# Design review: an antibody Fv against a cyanobacterial DUF1822 protein

The starting design is an antibody Fv that sits across the strands and neighbouring loops of a DUF1822 family protein from Cyanophyceae. All structures and effects on binding described here are computed predictions, not laboratory measurements.

Target sequence: MILVVAFTPENDKEMNMLVEVRPTSGQIYLPPNLQLMALDEEGAVLMEAQTRSSNNFIQLQFSGFPGECFTVKVALGNISVSENFVI

Starting design: VH: EVQLQQSGTVLARPGTSVKMSCKASGYTFTAYEMHWVKQRPGQGLEWIGSIQPGKGRTNYKQKFKGKAKLTAVTSASTAYMEVNSLTNEDSAVYYCTRPSDQGDLGYWGQGTLVTVSA VL: DIQMTQTTSSLSASLGDRVTIGCRASQDISSELNWYQQKPDGAVRLLIYYANYLESGVPSRFSGSGSGTHFSLTISNLEQEDIGTYFCHQHLFNRITFGSGTKLEIK

The two are predicted to dock like this:
Amino acid sequence: MILVVAFTPENDKEMNMLVEVRPTSGQIYLPPNLQLMALDEEGAVLMEAQTRSSNNFIQLQFSGFPGECFTVKVALGNISVSENFVI
Amino acid sequence: EVQLQQSGTVLARPGTSVKMSCKASGYTFTAYEMHWVKQRPGQGLEWIGSIQPGKGRTNYKQKFKGKAKLTAVTSASTAYMEVNSLTNEDSAVYYCTRPSDQGDLGYWGQGTLVTVSA
Amino acid sequence: DIQMTQTTSSLSASLGDRVTIGCRASQDISSELNWYQQKPDGAVRLLIYYANYLESGVPSRFSGSGSGTHFSLTISNLEQEDIGTYFCHQHLFNRITFGSGTKLEIK
């Protein structure tokens, strides 16, 4: 699976984030029950997306202020990977 | 099953405010943004703004800042939009809509008709 | 803001026809374009996402194509239930804009 994280300015004070999970080359669909989450500094879920039976990709878009932190978590069953970001 | 149930038709006078609701079911309310869209009669769709229900963070299209106010009550799984200082230009159908897991607006409420007349 | 242009405001066709509806973006949006159907009663549903992926439950006679700035929606074998207004939509980096719509009528 491929994780894409992109940042763009929304205005003078805010940034837009796009977070996306795609299958690797040669696969059409992500596995079912894959969770993609954006978490705040306290670990609370800000947003999530979840695959069903035939998702080609899943994606989150949200905004925040420079200097804020968030965590991207990708989970499938009991296995998860997390990556921390500063806006 | 994701469902967005919107409040009923509003007949309002110019200069007043209207607050409409969007009750969500079938998903974790705080895990998805709620978006609002305006459609005047015979016109296209116009995005108003969005709210992250858990934190209450809002994002507005510039022309709607100060005009629309988005709130959410998480215990009731309900998003609200208030439109103030009503004029004839505010007569429209207003939709709430939630992103799909691919980021597009995949789930739509049935719309709330607001008619502003003197 | 990214402007979405649908130059054809209305279109009349016969049952069984193949129709194509165009949409143009004012700047490159890659494939981040969606198509919606609005029924005459106002109900809105997603048809196509990411330019050419068919939403679950949408008939296969609907298809999308294009990337960058030029996109199209094609309806093959037009049916009576396809009456409505079709909107393109983009949401790249929370810059959400809709096309003006193309009304489809069956003659």
């Amino acid at each position: 699976m491929i994780l894409v994280v992109a940042f763009t300015p929304e205005n003078d004070k805010e940034m837009n984030m796009l977070v996306e999970v795609r299958p690797t080359s040669g696969q059409i669909y992500l596995p079912p029950n894959l969770q993609l989450m954006a978490l705040d500094e306290e670990g609370a879920v800000l947003m999530e997306a979840q695959t069903r039976s035939s998702n080609n990709f899943i994606q989150l878009q949200f905004s925040g202020f420079p200097g804020e932190c968030f965590t991207v978590k990708v989970a499938l069953g009991n296995i998860s990977v997390s990556e921390n970001f500063v806006i | 099953e994701v469902q967005l149930q919107q409040s009923g038709t509003v007949l309002a006078r110019p200069g007043t405010s209207v607050k409409m609701s969007c009750k969500a079911s079938g998903y974790t309310f705080t895990a998805y943004e709620m978006h609002w869209v305006k459609q005047r009669p015979g016109q296209g769709l116009e995005w108003i703004g969005s709210i992250q229900p858990g934190k209450g963070r809002t994002n507005y299209k510039q022309k709607f800042k100060g005009k629309a106010k988005l709130t959410a009550v998480t215990s009731a799984s309900t998003a609200y939009m208030e439109v103030n200082s009503l004029t004839n230009e505010d007569s429209a159908v207003y939709y709430c809509t939630r992103p799909s897991d691919q980021g597009d607006l995949g789930y739509w409420g049935q719309g709330t008709l607001v008619t502003v007349s003197a | 803001d990214i402007q979405m242009t649908q130059t054809t405001s209305s279109l009349s066709a016969s049952l069984g026809d193949r129709v194509t509806i165009g949409c143009r973006a004012s700047q490159d949006i890659s494939s981040e374009l969606n198509w919606y159907q609005q029924k005459p009663d106002g109900a809105v549903r997603l048809l196509i996402y990411y330019a050419n992926y068919l939403e679950s439950g949408v008939p296969s006679r609907f298809s999308g194509s294009g990337s960058g700035t030029h996109f199209s929606l094609t309806i093959s074998n037009l049916e009576q239930e396809d009456i409505g207004t079709y909107f393109c939509h983009q949401h790249l980096f929370n810059r959400i804009t809709f096309g003006s719509g193309t009304k489809l009528e069956i003659k």

Numbering is sequential along each chain, and binder residues are marked heavy or light.

Heavy Ala31 and Asp101 make backbone hydrogen bonds with target Glu48 and Gln59, while heavy Lys55 and Arg57 form salt bridges with target Asp40 and Glu68. Light Tyr49, Tyr50 and Tyr53 gather around target Phe57, and the CDR-L3 backbone bonds to target Asn16 and Gln61. Each variant is compared with the parent sequence, the best design up to that point.

## Light p.Ser31Asn

Light p.Ser31Asn probably makes no difference to predicted binding. Neither serine nor asparagine holds a steady target contact from this CDR-L1 position, so serine stays.

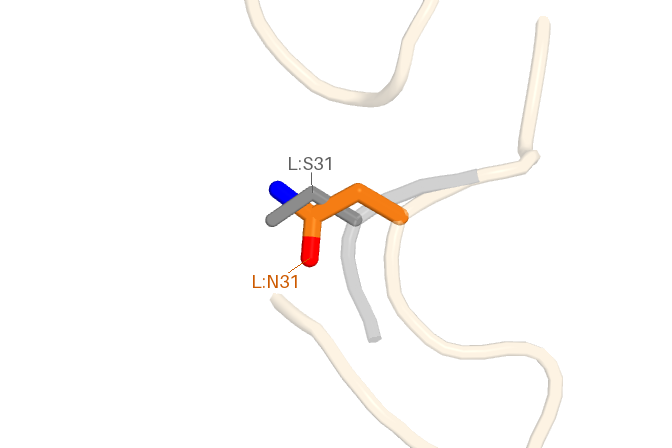
Light p.Ser31Asn, with the old side chain gray and the new one orange; target residues, blue in close-ups, are too distant to appear. In every panel, a dashed line is a polar contact in that particular model; the discussion ignores those that don't recur across predictions.

## Heavy p.Gly103Asn / light p.Glu32Tyr

With heavy p.Gly103Asn / light p.Glu32Tyr installed, the Fv is predicted to be a superior binder. In CDR-H3, glycine only grazes target Gln59, whereas asparagine rests against both Gln59 and Gln61. In CDR-L1, glutamate bonds to target Gln59 but lies near the like-charged Glu20, and tyrosine hydrogen-bonds to Glu20 instead.

Added packing and relief of repulsion could each outweigh the loss of a hydrogen bond from light His91 to target Gln61, but their shares cannot be separated. Both swaps carry forward.

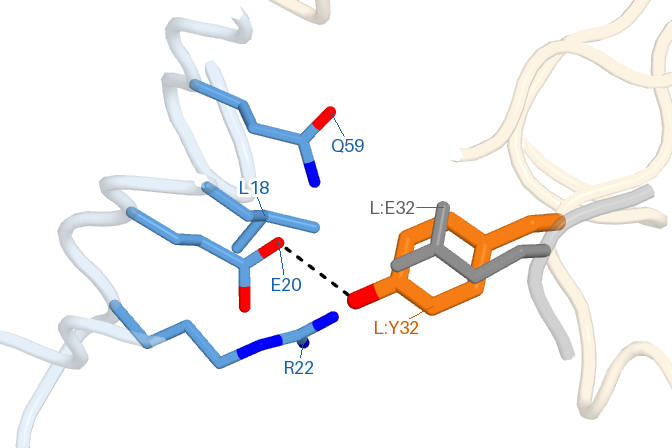
Light p.Glu32Tyr with target Leu18, Glu20, Arg22 and Gln59.

## Heavy p.Ala31Leu

Against the target, the heavy p.Ala31Leu variant is predicted to perform better than the parent sequence. This CDR-H1 residue keeps its backbone hydrogen bond and packing with target Glu48, and leucine also reaches target Val45. The added hydrophobic contact plausibly explains the gain, and leucine is kept.

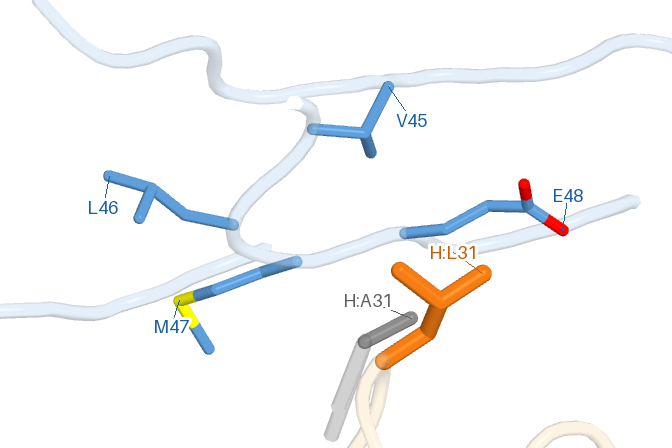
Heavy p.Ala31Leu with target Val45, Leu46, Met47 and Glu48.

## Light p.Phe93Met

Light p.Phe93Met probably leaves modelled binding unchanged. Methionine gives up packing against target Asn16 but still covers Thr8 and Leu18, and the CDR-L3 backbone bonds to target Asn16 and Gln61 persist. A flexible hydrophobic side chain seems an adequate stand-in for the ring, and phenylalanine stays.

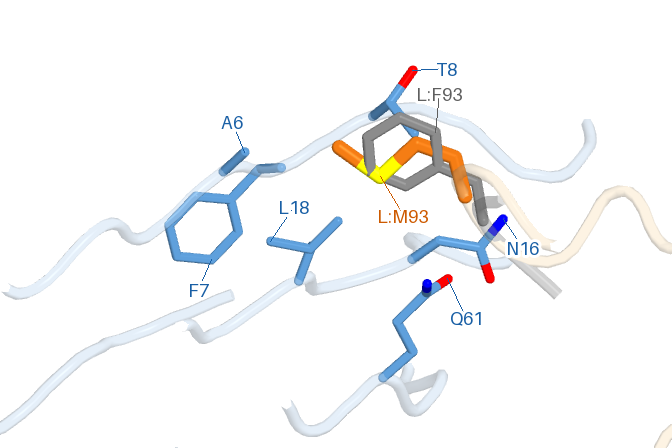
Light p.Phe93Met with target Thr8, Asn16, Leu18 and Gln61.

## Light p.Arg95Lys

With light p.Arg95Lys installed, the Fv is expected to be an equivalent binder. Arginine in CDR-L3 forms a salt bridge with target Glu10, which lysine scarcely reaches. That bridge apparently contributes little, and the swap is not adopted.

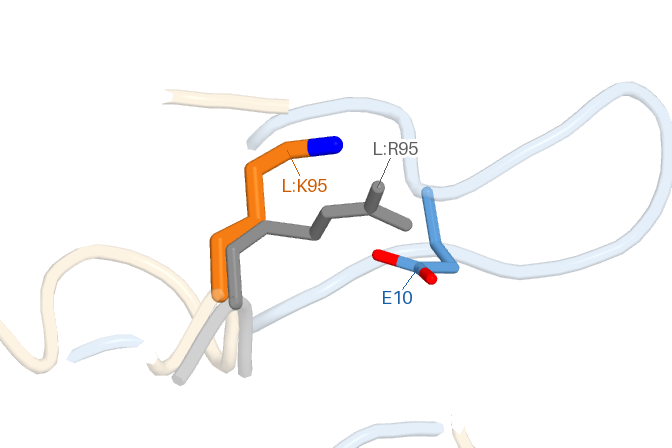
Light p.Arg95Lys with target Glu10.

## Heavy p.Leu31Tyr

The heavy p.Leu31Tyr variant is computed to perform on par with the parent sequence. Tyrosine makes the same contacts with target Val45 and Glu48, suggesting that bulk beyond what reaches Val45 adds nothing. Elsewhere, light Phe93 gains contact with target Met17 and loses its backbone bond to Asn16. Leucine stays.

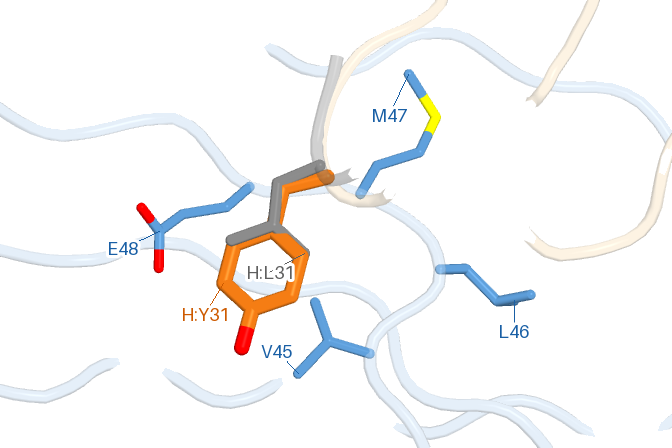
Heavy p.Leu31Tyr with target Val45, Leu46, Met47 and Glu48.

## Heavy p.Glu33Gln

Heavy p.Glu33Gln probably improves predicted binding. Both residues lie against target Met47 from CDR-H1, but glutamine adds a hydrogen bond to the backbone of target Gln61. Its amide can donate a bond where a carboxylate cannot, and a neutral group may also be easier to bury beside methionine. Glutamine joins the parent sequence.

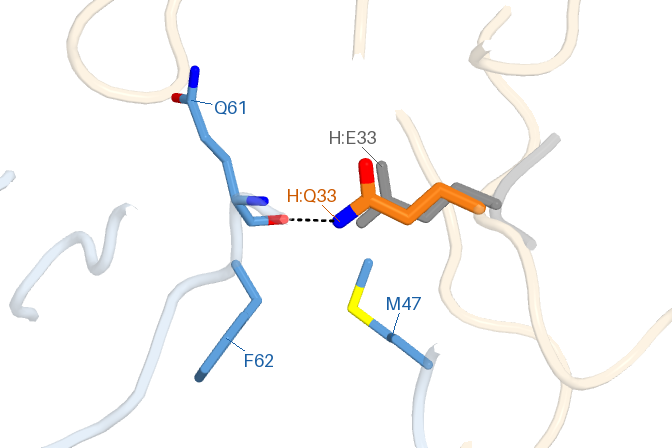
Heavy p.Glu33Gln with target Met47, Gln61 and Phe62.

## Light p.Asn94Tyr

With light p.Asn94Tyr in place, the model predicts an equivalent binder. Asparagine in CDR-L3 touches and hydrogen-bonds to target Asn16, and its backbone bonds to target Gln61. Tyrosine spreads over target Asn16, Gln61, Phe62 and Ser63 and bonds to the Gln61 backbone. The wider contact may only repay the bonds given up, and asparagine stays.

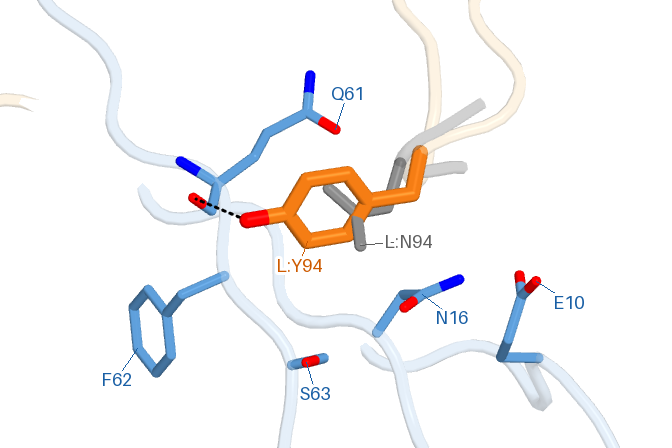
Light p.Asn94Tyr with target Asn16, Gln61, Phe62 and Ser63.

## Heavy p.Ser100Thr / light p.Asn94Gly

The heavy p.Ser100Thr / light p.Asn94Gly variant is predicted to match the parent sequence. Heavy position 100 in CDR-H3 has no steady target contact with either residue. Light Gly94 loses the contacts with target Asn16 but keeps the backbone bond to Gln61, while heavy Gln102 gains a bond to the backbone of target Phe57. The asparagine side chain looks dispensable, though neither swap is kept.

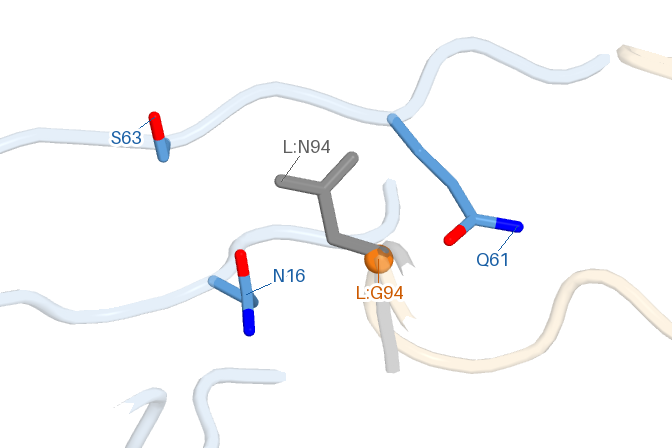
Light p.Asn94Gly with target Asn16, Gln61 and Ser63.

## Light p.Tyr50Leu

Light p.Tyr50Leu probably impairs modelled binding. Tyrosine in CDR-L2 hydrogen-bonds to target Arg22 and lies against both Arg22 and Phe57. Leucine, with neither ring nor hydroxyl, retains only the Phe57 contact, and light Tyr53 also loses its hold on that target residue. Tyrosine appears both to engage the arginine and to support the aromatic cluster, and it stays.

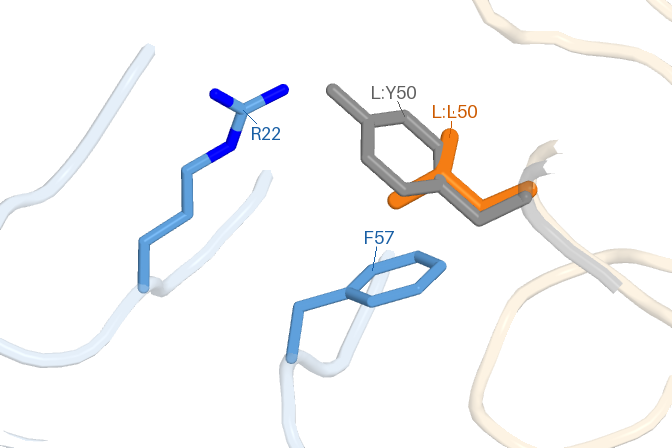
Light p.Tyr50Leu with target Arg22 and Phe57.

## Light p.Asn94Arg

With light p.Asn94Arg installed, the Fv is expected to bind about as well as before. Arginine trades the hydrogen bonds to target Asn16 and Gln61 for salt bridges with Glu10 and Glu14. Light Phe93 gains contact with target Asn16, while heavy Asp101 loses a salt bridge to target Arg52. Gains and losses may cancel, and the parent sequence stands.

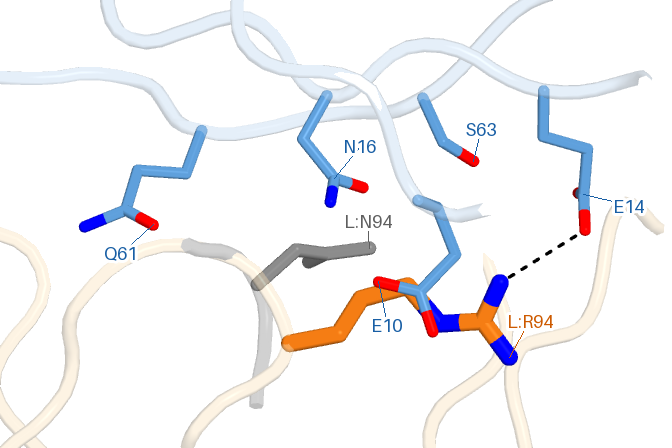
Light p.Asn94Arg with target Glu10, Glu14, Asn16 and Gln61.

## Light p.Arg95Tyr

Against the target, the light p.Arg95Tyr variant is predicted to perform on par with the parent sequence. Arginine only brushes target Glu10 in this parent, and tyrosine makes no steady contact. This again suggests that the charge matters little, and the swap is set aside.

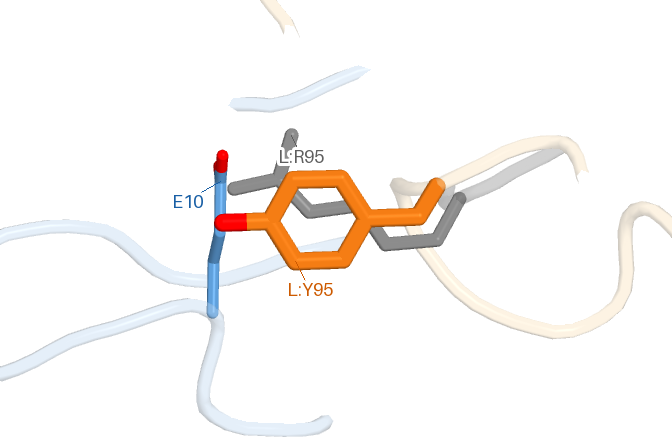
Light p.Arg95Tyr with target Glu10.

## Light p.Leu92Gly / light p.Asn94Gly

Light p.Leu92Gly / light p.Asn94Gly probably makes no difference to computed binding. Light position 92 only skims the target with either residue. Light Gly94 loses the hydrogen bonds to target Asn16 and Gln61, light Phe93 loses its bond to Asn16, and heavy Arg57 leaves target Phe65.

In possible compensation, heavy Asn59 bonds to target Glu10, heavy Asn103 bonds to target Gln59, and light Tyr32 meets target Leu18. Neither swap carries forward.

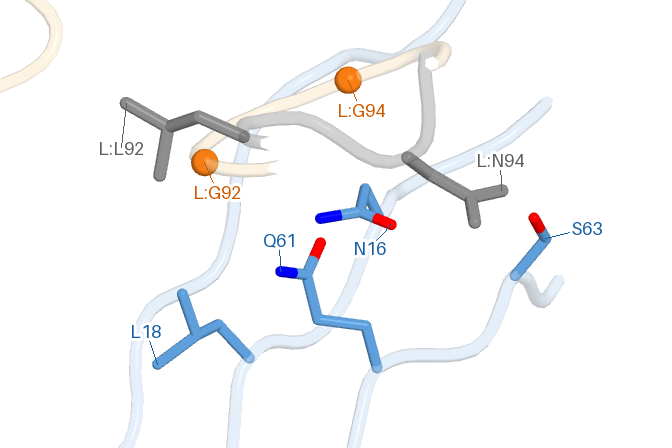
Light p.Leu92Gly / light p.Asn94Gly with target Asn16, Leu18, Gln61 and Ser63.

## Heavy p.Gly54Gln / light p.Leu92Gly

With heavy p.Gly54Gln / light p.Leu92Gly installed, the Fv is predicted to be an inferior binder. In CDR-H2, glutamine reaches target Leu46 where glycine has no steady contact, while light Gly92 gives up a faint touch on target Leu18. Heavy Lys55 gains packing against target Asp40, and heavy Asn59 loses its hydrogen bond to target Ser63. These mixed changes do not clearly explain the decline. Both swaps are dropped.

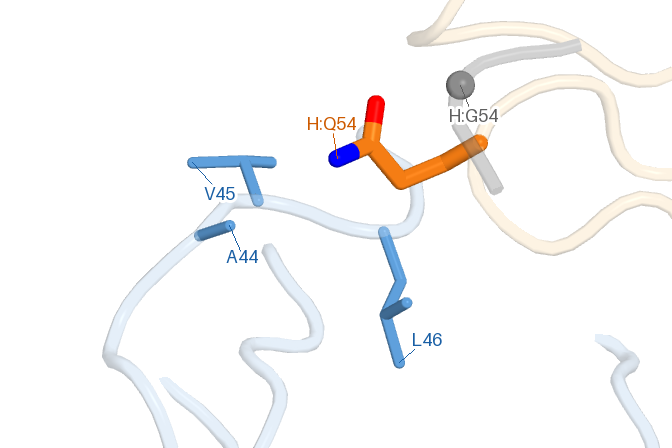
Heavy p.Gly54Gln with target Ala44, Val45 and Leu46.

## Heavy p.Gly54Gln / light p.Asn94Gly

The heavy p.Gly54Gln / light p.Asn94Gly variant is modelled as performing level with the parent sequence, and is not adopted. Heavy Gln54 only grazes target Val45 and Leu46, and light Gly94 keeps just the backbone bond to target Gln61. Heavy Gln54 and light Gly92 are thus each tolerated alongside light Gly94, so their decline together may depend on the pairing.

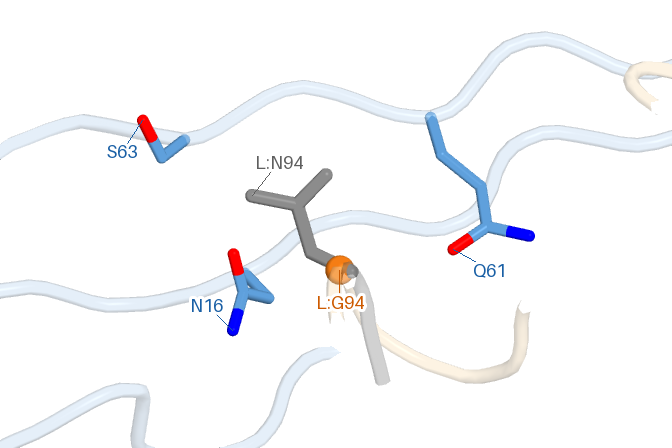
Light p.Asn94Gly with target Asn16, Gln61 and Ser63.

## Light p.Tyr32Leu / light p.Phe93Leu

Light p.Tyr32Leu / light p.Phe93Leu probably impairs predicted binding, and by a large margin. Light Leu32 cannot make tyrosine's hydrogen bond to target Glu20 and hardly reaches Gln59. Light Leu93 keeps the backbone bond to target Asn16 but loses contact with Thr8. Farther off, light Tyr49 and Tyr53 part from target Phe57, and heavy Asn59 loses its bond to target Ser63.

The earlier tolerance of methionine at light 93 points toward light 32 as the larger cause, but no variant isolates it. Neither swap is kept.

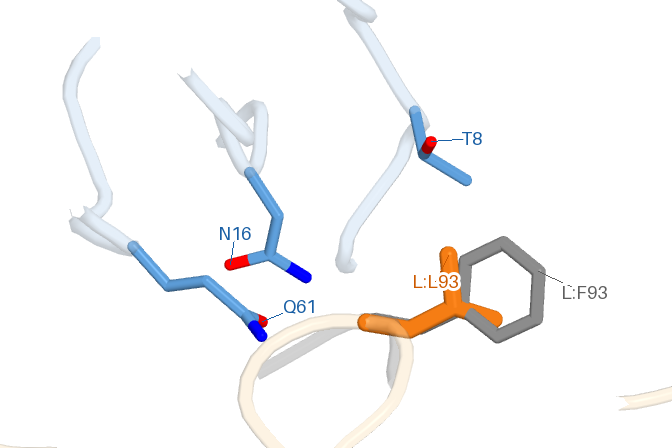
Light p.Phe93Leu with target Thr8, Asn16 and Gln61.

## Heavy p.Ala31Leu / p.Glu33Gln / p.Gly103Asn with light p.Glu32Tyr

The best design overall carries these four swaps and is predicted to bind far better than the start, with a confidently modelled interface.

Final design: VH: EVQLQQSGTVLARPGTSVKMSCKASGYTFTLYQMHWVKQRPGQGLEWIGSIQPGKGRTNYKQKFKGKAKLTAVTSASTAYMEVNSLTNEDSAVYYCTRPSDQNDLGYWGQGTLVTVSA VL: DIQMTQTTSSLSASLGDRVTIGCRASQDISSYLNWYQQKPDGAVRLLIYYANYLESGVPSRFSGSGSGTHFSLTISNLEQEDIGTYFCHQHLFNRITFGSGTKLEIK

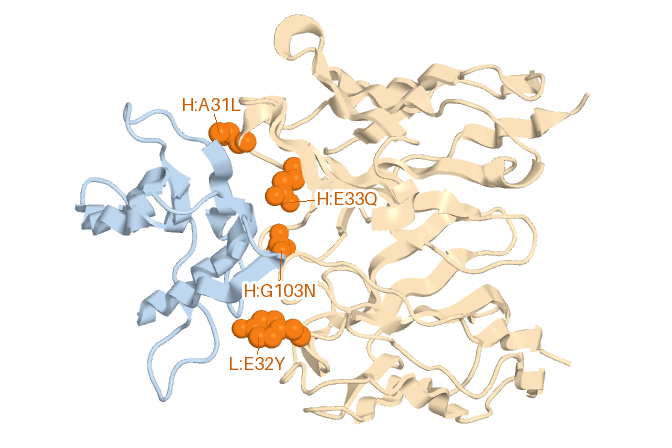
The final complex, with the target pale blue, the binder pale orange and the side chains that differ from the start as orange spheres.

## What this target wants

On the heavy chain, the predictions favor a side chain at 31 large enough to reach target Val45, such as leucine, and a neutral amide at 33 that bonds to the target Gln61 backbone. Heavy Asn103, against target Gln59 and Gln61, is favored jointly with light Tyr32, a hydrogen-bond donor to target Glu20. Heavy Lys55, Arg57 and Asp101 complement the charges of target Asp40, Glu68 and Arg52, although no variant tests them.

On the light chain, the predictions favor tyrosine at 50, engaging target Arg22 and joining light Tyr49 and Tyr53 around target Phe57. CDR-L3 appears to work largely through its backbone, and extra packing or salt bridges at light 94 bring no predicted gain.

The predictions argue against leucine at light 50, leucines at light 32 and 93 together, and heavy Gln54 paired with light Gly92. An acidic side chain facing target Glu20 is probably also best avoided.